User: The target is a bacterial HTH hxlR-type domain-containing protein: MTKRSYEQLECPIARSLSVLGDQWTLMIVRDALMGIRRFEGFQKSLCISRNLLTRRLLHLVAEGLLTKEKIHGSRRYEYCPTQKCKDLLGVILAFSEWGEQWCPDPGGPLVHIRHTDSGKSVGMRPVMLDKGIEISLGEVELAHLREKDS

The starting minibinder is: GDEIRWVAAIRDDDGNPVILSEDPQEGWDEAFRLIEEAREASSGDDSALDEEIDRINADMFRKYFGIDLEAWYALLRQ

Computed backbone of the complex, before any changes:
């Protein structure tokens, strides 16, 4: 690894991309969080080849995002989200909201995740509960919490 | 006090959050428990189990996120 590559791995975003940074993983996570559990469900939703989906699901199991479980009384397996995967719901919602705003489908959205009563996008927000105030950029700082190994 | 939590919210016309759920993790915990119970009680009828799990997930998303998954599920069944 070059020094530049090593520094990217020290960044939480860079480390997250080692898990999430292929073109299919976030969409598989989205589907799993929304209740897709079976191989054929993922395949239909994503129009992904069987071989590629197999490798991606094994990757997500190895990373602890999914568990592969045999259904009692069935010859089939389920892929079930772990807590590590459930913690990505906010990321999925934020990604969808940004994509709807900045990468709109010219024909309009085929499917999107929205609050039913208002039609507005749902997101996970950091707020102070007793005030309902979202944390602003002015309240965030970049901090180095440990020294680099010398 | 001044506790910071990650909540499920939409934004109003002024860009301020309107909180839908202050503790969405409780929704996941409840849904997970119900799904495990459904699996343990299953007779091996995959279709019936799938329908019950879909209902549990849909109820959780409606209650804690205000999202109706019926359109999503209908698309996947085509």
């Amino acid at each position: 690894m070059t020094k530049r590559s090593y520094e990217q791995l020290e960044c939480p975003i860079a480390r997250s991309l080692s898990v999430l940074g292929d073109q299919w993983t976030l969409m598989i996570v989205r589907d799993a969080l929304m209740g897709i559990r079976r191989f054929e469900g993922f395949q239909k939703s994503l129009c992904i080849s069987r071989n590629l989906l197999t490798r991606r699901l094994l990757h997500l199991v190895a990373e602890g995002l999914l568990t592969k479980e045999k259904i009692h009384g069935s010859r089939r397996y389920e892929y079930c989200p772990t807590q590590k995967c459930k913690d990505l719901l906010g990321v999925i919602l934020a990604f969808s909201e940004w994509g709807e705003q900045w990468c709109p489908d010219p024909g309009g959205p085929l499917v999107h995740i929205r609050h039913t009563d208002s039609g507005k996008s749902v997101g996970m927000r950091p707020v102070m509960l007793d005030k309902g105030i979202e944390i602003s950029l002015g309240e965030v700082e970049l901090a180095h919490l440990r020294e680099k190994d010398s | 006090g001044d506790e910071i939590r990650w909540v499920a919210a939409i934004r109003d016309d002024d860009g301020n959050p309107v909180i839908l759920s202050e503790d969405p993790q409780e929704g996941w915990d409840e849904a997970f428990r119900l799904i495990e119970e459904a699996r343990e009680a299953s007779s091996g009828d995959d279709s019936a189990l799938d329908e019950e799990i879909d209902r549990i997930n849909a109820d959780m998303f409606r209650k804690y996120f205000g999202i109706d998954l019926e359109a999503w599920y209908a698309l996947l069944r085509q």

How does it sit?

Model: All structures and effects on binding described here come from computational prediction, not laboratory measurement. The binder's first strand pairs with the target's strand from Gly123 to Val127. Binder Trp28, Phe61 and Phe65 gather around target Leu89, while acidic residues on the binder's second helix meet target Arg37 and Arg38. Each candidate alters the best binder so far, the incumbent, and is compared with it.

User: What does Ile19 to Tyr do?

Model: It is predicted to be tolerated, without advantage. On the second strand, isoleucine only grazes target Val127; tyrosine rests against it and hydrogen-bonds to the Gly132 backbone. Other contacts are lost, possibly offsetting this.

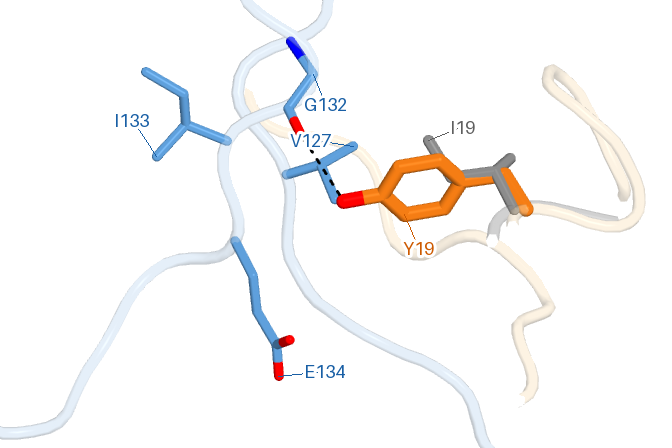
Ile19 to Tyr, old side chain gray and new orange, with target Val127, Gly132, Ile133 and Glu134 in blue. In every panel, a dashed line is a polar contact in that particular model; some don't hold up in repeat predictions, and the text doesn't count them.

User: And Val7 to Trp?

Model: This candidate comes out behind in the prediction. Tryptophan keeps valine's backbone pairing with target Arg125 and contact with Val127, and adds Leu129. Its bulk may disturb neighbours, since binder Arg11 and Glu22 lose packing.

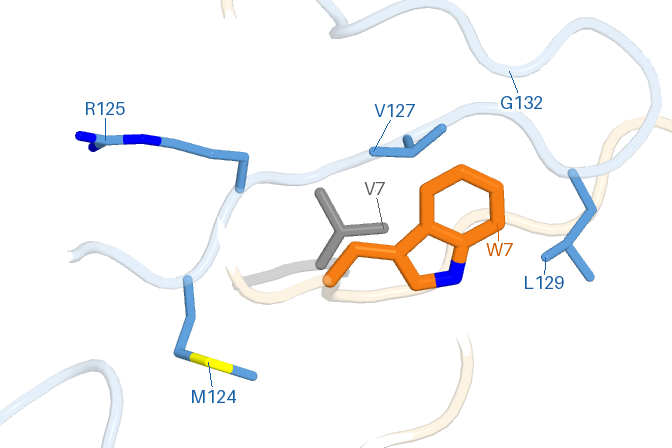
Val7 to Trp, with target Arg125, Val127 and Leu129.

User: What about Trp72 to Leu?

Model: The prediction is level. Tryptophan on the third helix touches target Arg30, Met34 and Val111, whereas leucine keeps only Met34, suggesting the ring's extra reach is dispensable.

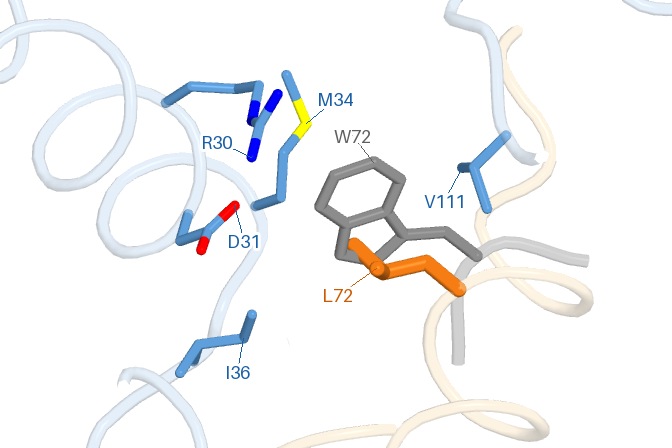
Trp72 to Leu, with target Arg30, Met34 and Val111.

User: How does Asp29 to Gln fare?

Model: It is predicted to be neutral. Either side chain on the first helix merely brushes target Gln83, so the charge probably matters little.

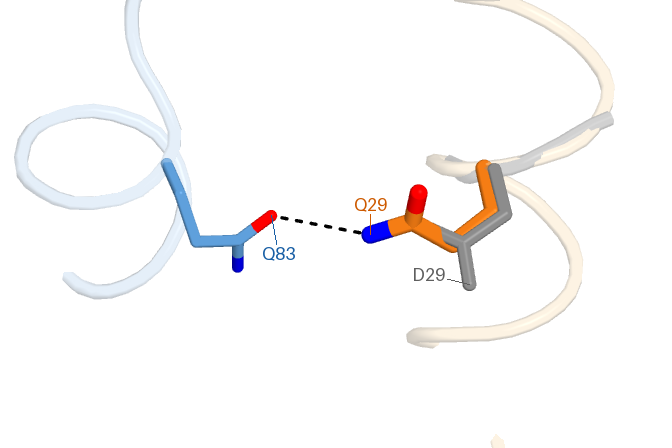
Asp29 to Gln, beside target Gln83.

User: And Arg5 to Tyr together with Phe65 to Arg?

Model: The pair is predicted to be severely damaging. Originally, Arg5 pairs with target Val127 and lies against Leu129, while Phe65 meets target Leu89. Afterwards the binder cannot be placed reliably. Burying a charge at position 65 is a plausible cause, but neither substitution is isolated.

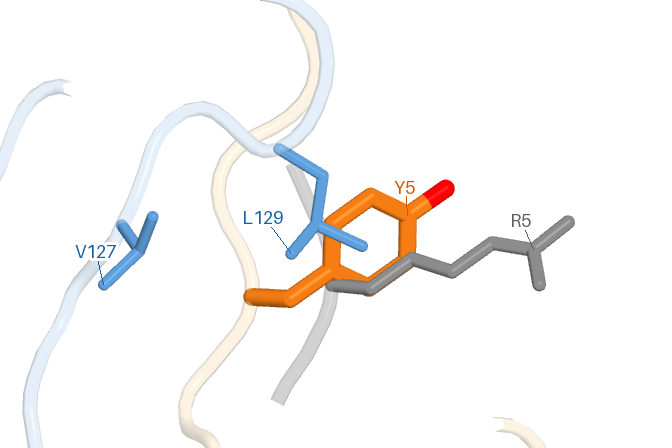
Arg5 to Tyr, with target Val127 and Leu129.

User: What happens with Ala9 to Tyr?

Model: It comes out even in the prediction. This strand position keeps its backbone bond to target Gly123 and contact with Arg125, and the ring adds packing on Gly123, Met124 and Ile133. Losses elsewhere may cancel the gain.

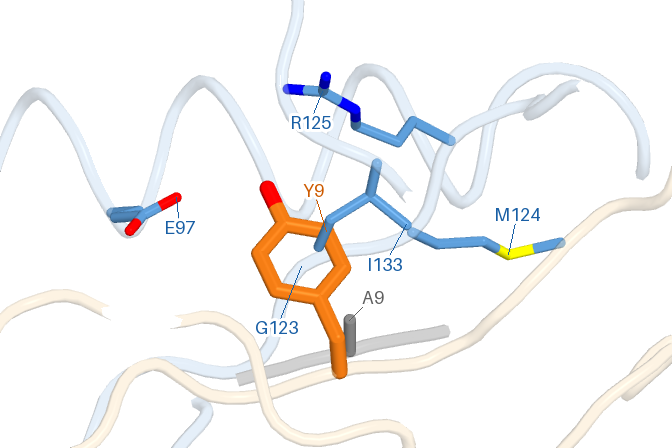
Ala9 to Tyr, with target Gly123, Met124, Arg125 and Ile133.

User: And Arg77 to Glu?

Model: The charge reversal is predicted to be tolerated. Near the binder's end, a glancing contact with target Lys44 becomes a salt bridge, perhaps too exposed to water to help. The starting design remains the incumbent.

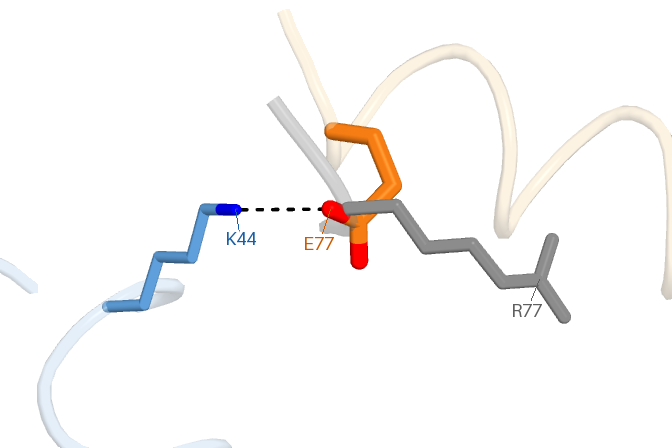
Arg77 to Glu, beside target Lys44.

User: What about Ala8 to Pro?

Model: This substitution is predicted to be advantageous and enters the incumbent. Alanine scarcely reaches target Gly123 and Met124; proline settles against Met124, which binder Pro24 releases. Lying between the strand-pairing residues 7 and 9, proline may add nonpolar contact and rigidity without costing a hydrogen bond to the target.

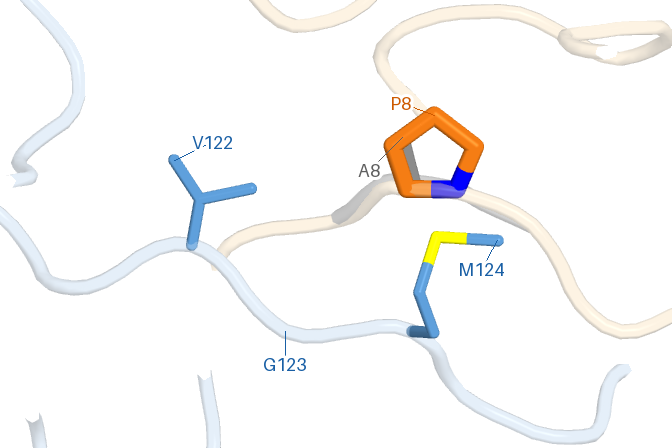
Ala8 to Pro, with target Val122, Gly123 and Met124.

User: How does Ser47 to Asp do?

Model: The prediction is essentially unchanged. Neither residue on the second helix holds a steady target contact. Binder Asp46 and Asp50 pick up target Arg76, without evident benefit.

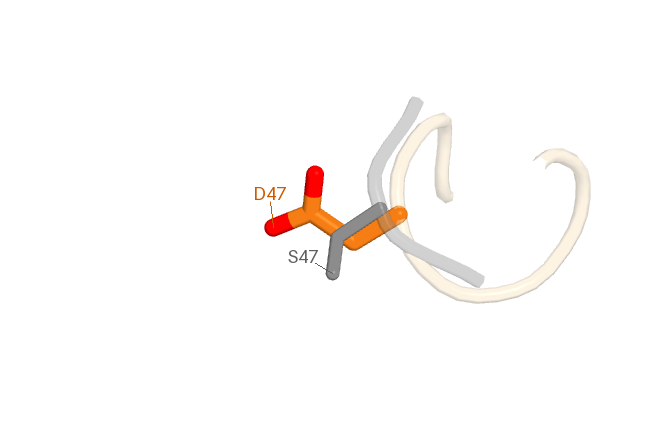
Ser47 to Asp, with no target residue near enough to draw.

User: And Ile10 to Lys with Ile53 to Arg?

Model: Together they come out far behind in the prediction. Ile10 on the first strand nestles among target His115, Lys120 and Val122; lysine retains only His115. Arg53 on the second helix still touches target Arg37 and gains a salt bridge to Glu78, but binder Asp50 and Asp54 lose theirs to Arg37. Lost packing or crowded positive charges could be responsible, and the two substitutions cannot be separated.

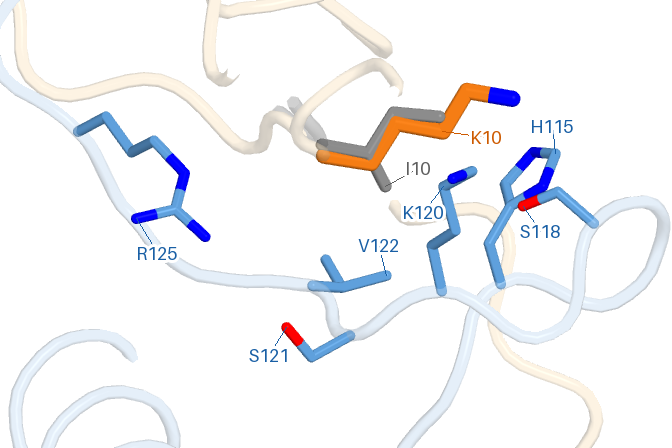
Ile10 to Lys, with target His115, Lys120 and Val122.

User: What does Asp68 to Thr do?

Model: It is predicted to be damaging. This loop residue keeps its packing and backbone bond with target Thr116 and even adds a hydrogen bond, so local contacts do not explain the result. Farther off, the salt bridges to target Arg37 disappear, with uncertain significance.

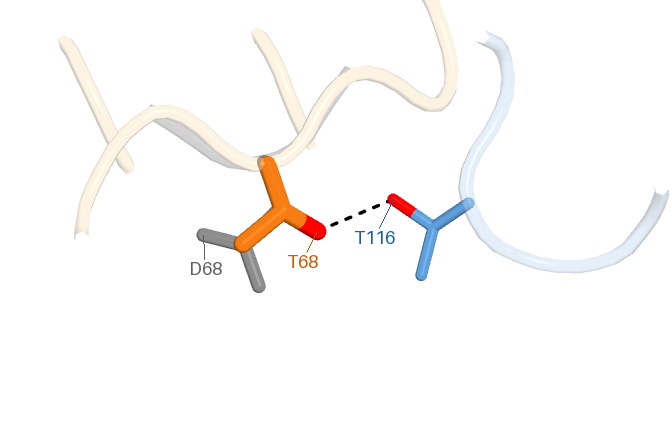
Asp68 to Thr, beside target Thr116.

User: What about Pro17 to Leu with Asn57 to Thr?

Model: This candidate comes out ahead in the prediction, and both substitutions join Pro8 in the incumbent. On the second strand, leucine keeps proline's contact with target Glu134 and adds Arg125. On the second helix, asparagine only skims target Gly35 and Arg37, whereas threonine fits against Met34 and Gly35. Closer packing at either site may be the reason. The salt bridges to target Arg37 vanish here too, so they appear inessential.

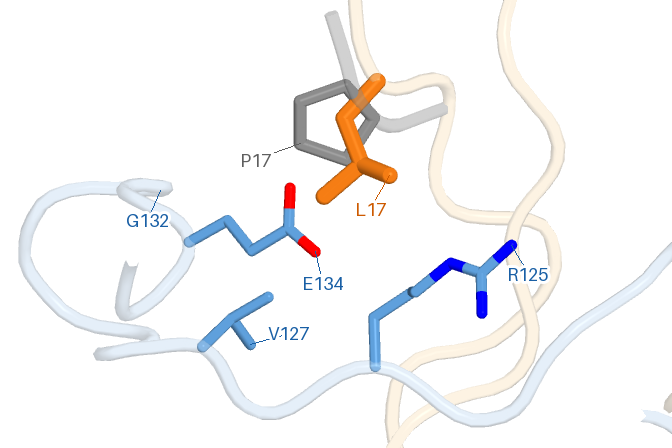
Pro17 to Leu, with target Arg125 and Glu134.

User: And Phe32 to Asp?

Model: It is predicted to be advantageous and is carried forward. Phenylalanine on the first helix leans on target Pro81 and Lys86; aspartate instead forms a salt bridge with Lys86. A complementary charge seems to suit this spot better than a ring, though contacts also shift elsewhere, with binder Asp46 gaining target Arg76.

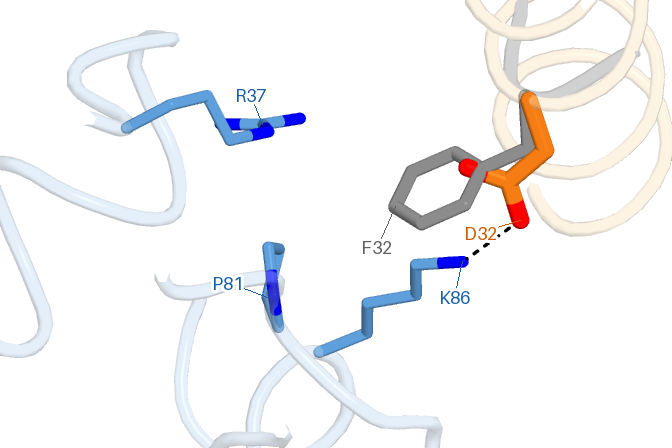
Phe32 to Asp, with target Pro81 and Lys86.

User: How does Asp54 to Arg fare?

Model: It ties with the incumbent in the prediction and is not kept. Both residues on the second helix hardly reach target Gly35. Asp54 has already lost its bridge to target Arg37, which may be why reversing the charge costs little.

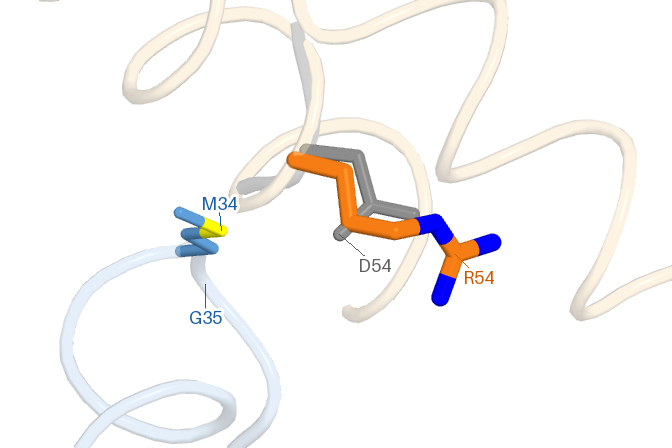
Asp54 to Arg, with target Met34 and Gly35.

User: What about Phe65 to Leu?

Model: Leucine comes out behind in the prediction. Phenylalanine on the second helix presses against target Leu89 and Met124, while leucine only grazes Leu89 and His115. The site probably needs a large nonpolar side chain, which also fits the earlier candidate containing Arg65.

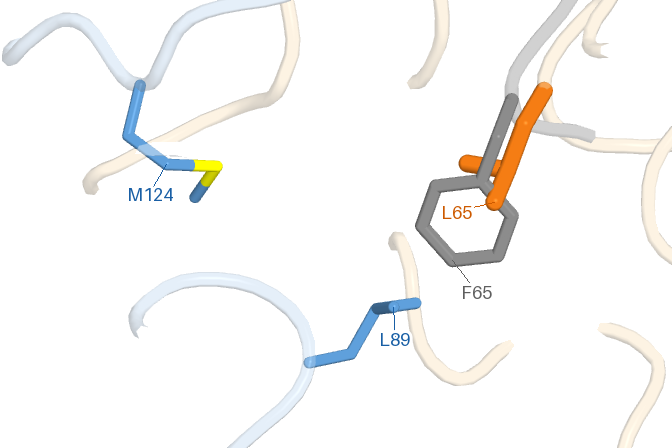
Phe65 to Leu, with target Leu89 and Met124.

User: And Leu17 to Tyr?

Model: It is predicted to be tolerated but no better, so leucine stays. Tyrosine trades contact with target Glu134 for packing and a hydrogen bond with Arg125. Binder Arg11 loses its salt bridge to target Glu134, perhaps evening the exchange.

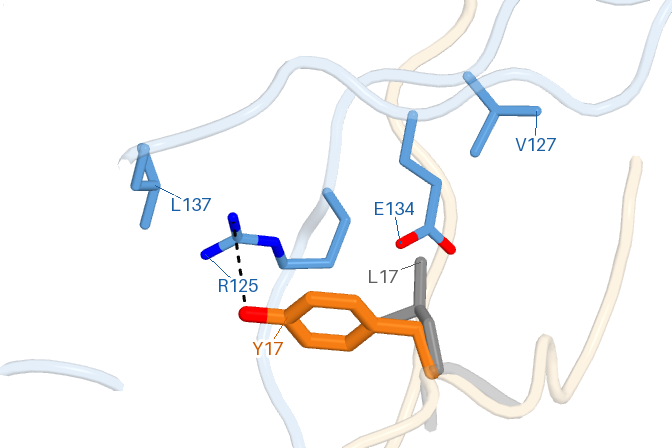
Leu17 to Tyr, with target Arg125 and Glu134.

User: Which design is best overall?

Model: The incumbent combining Ala8 to Pro, Pro17 to Leu, Phe32 to Asp and Asn57 to Thr comes out far ahead of the start in the prediction, with a confidently modelled interface.

Its sequence is: GDEIRWVPAIRDDDGNLVILSEDPQEGWDEADRLIEEAREASSGDDSALDEEIDRITADMFRKYFGIDLEAWYALLRQ

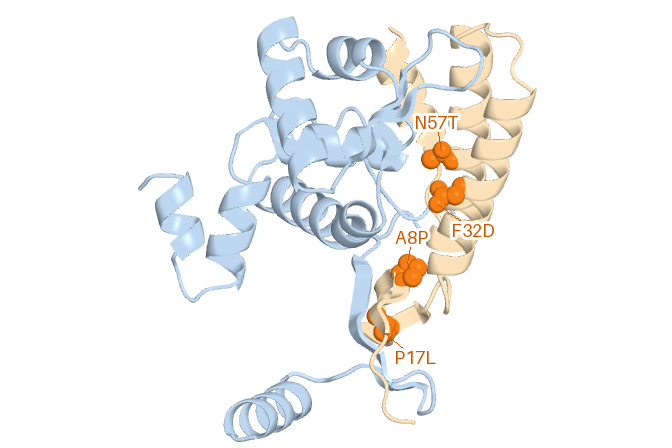
The final complex, target pale blue and binder pale orange, with side chains that differ from the start as orange spheres.

User: What does this target want from a binder?

Model: The predictions favor a strand whose residues 5, 7 and 9 pair with the target's backbone, with compact valine at 7 and proline at 8 against target Met124. They favor a large aromatic at 65 near target Leu89 and an acid at 32 facing target Lys86. Binder Leu17 and Thr57 are supported as a pair. Nonpolar Trp6, Ile10, Trp28 and Phe61 also carry the modelled interface, though none is varied alone.

The predictions argue against tryptophan at 7, leucine at 65, threonine at 68, and the combinations Tyr5 with Arg65 and Lys10 with Arg53, both of which put positive charge in place of nonpolar packing. Extra contacts alone, as at binder positions 9, 19 and 77, bring no predicted advantage.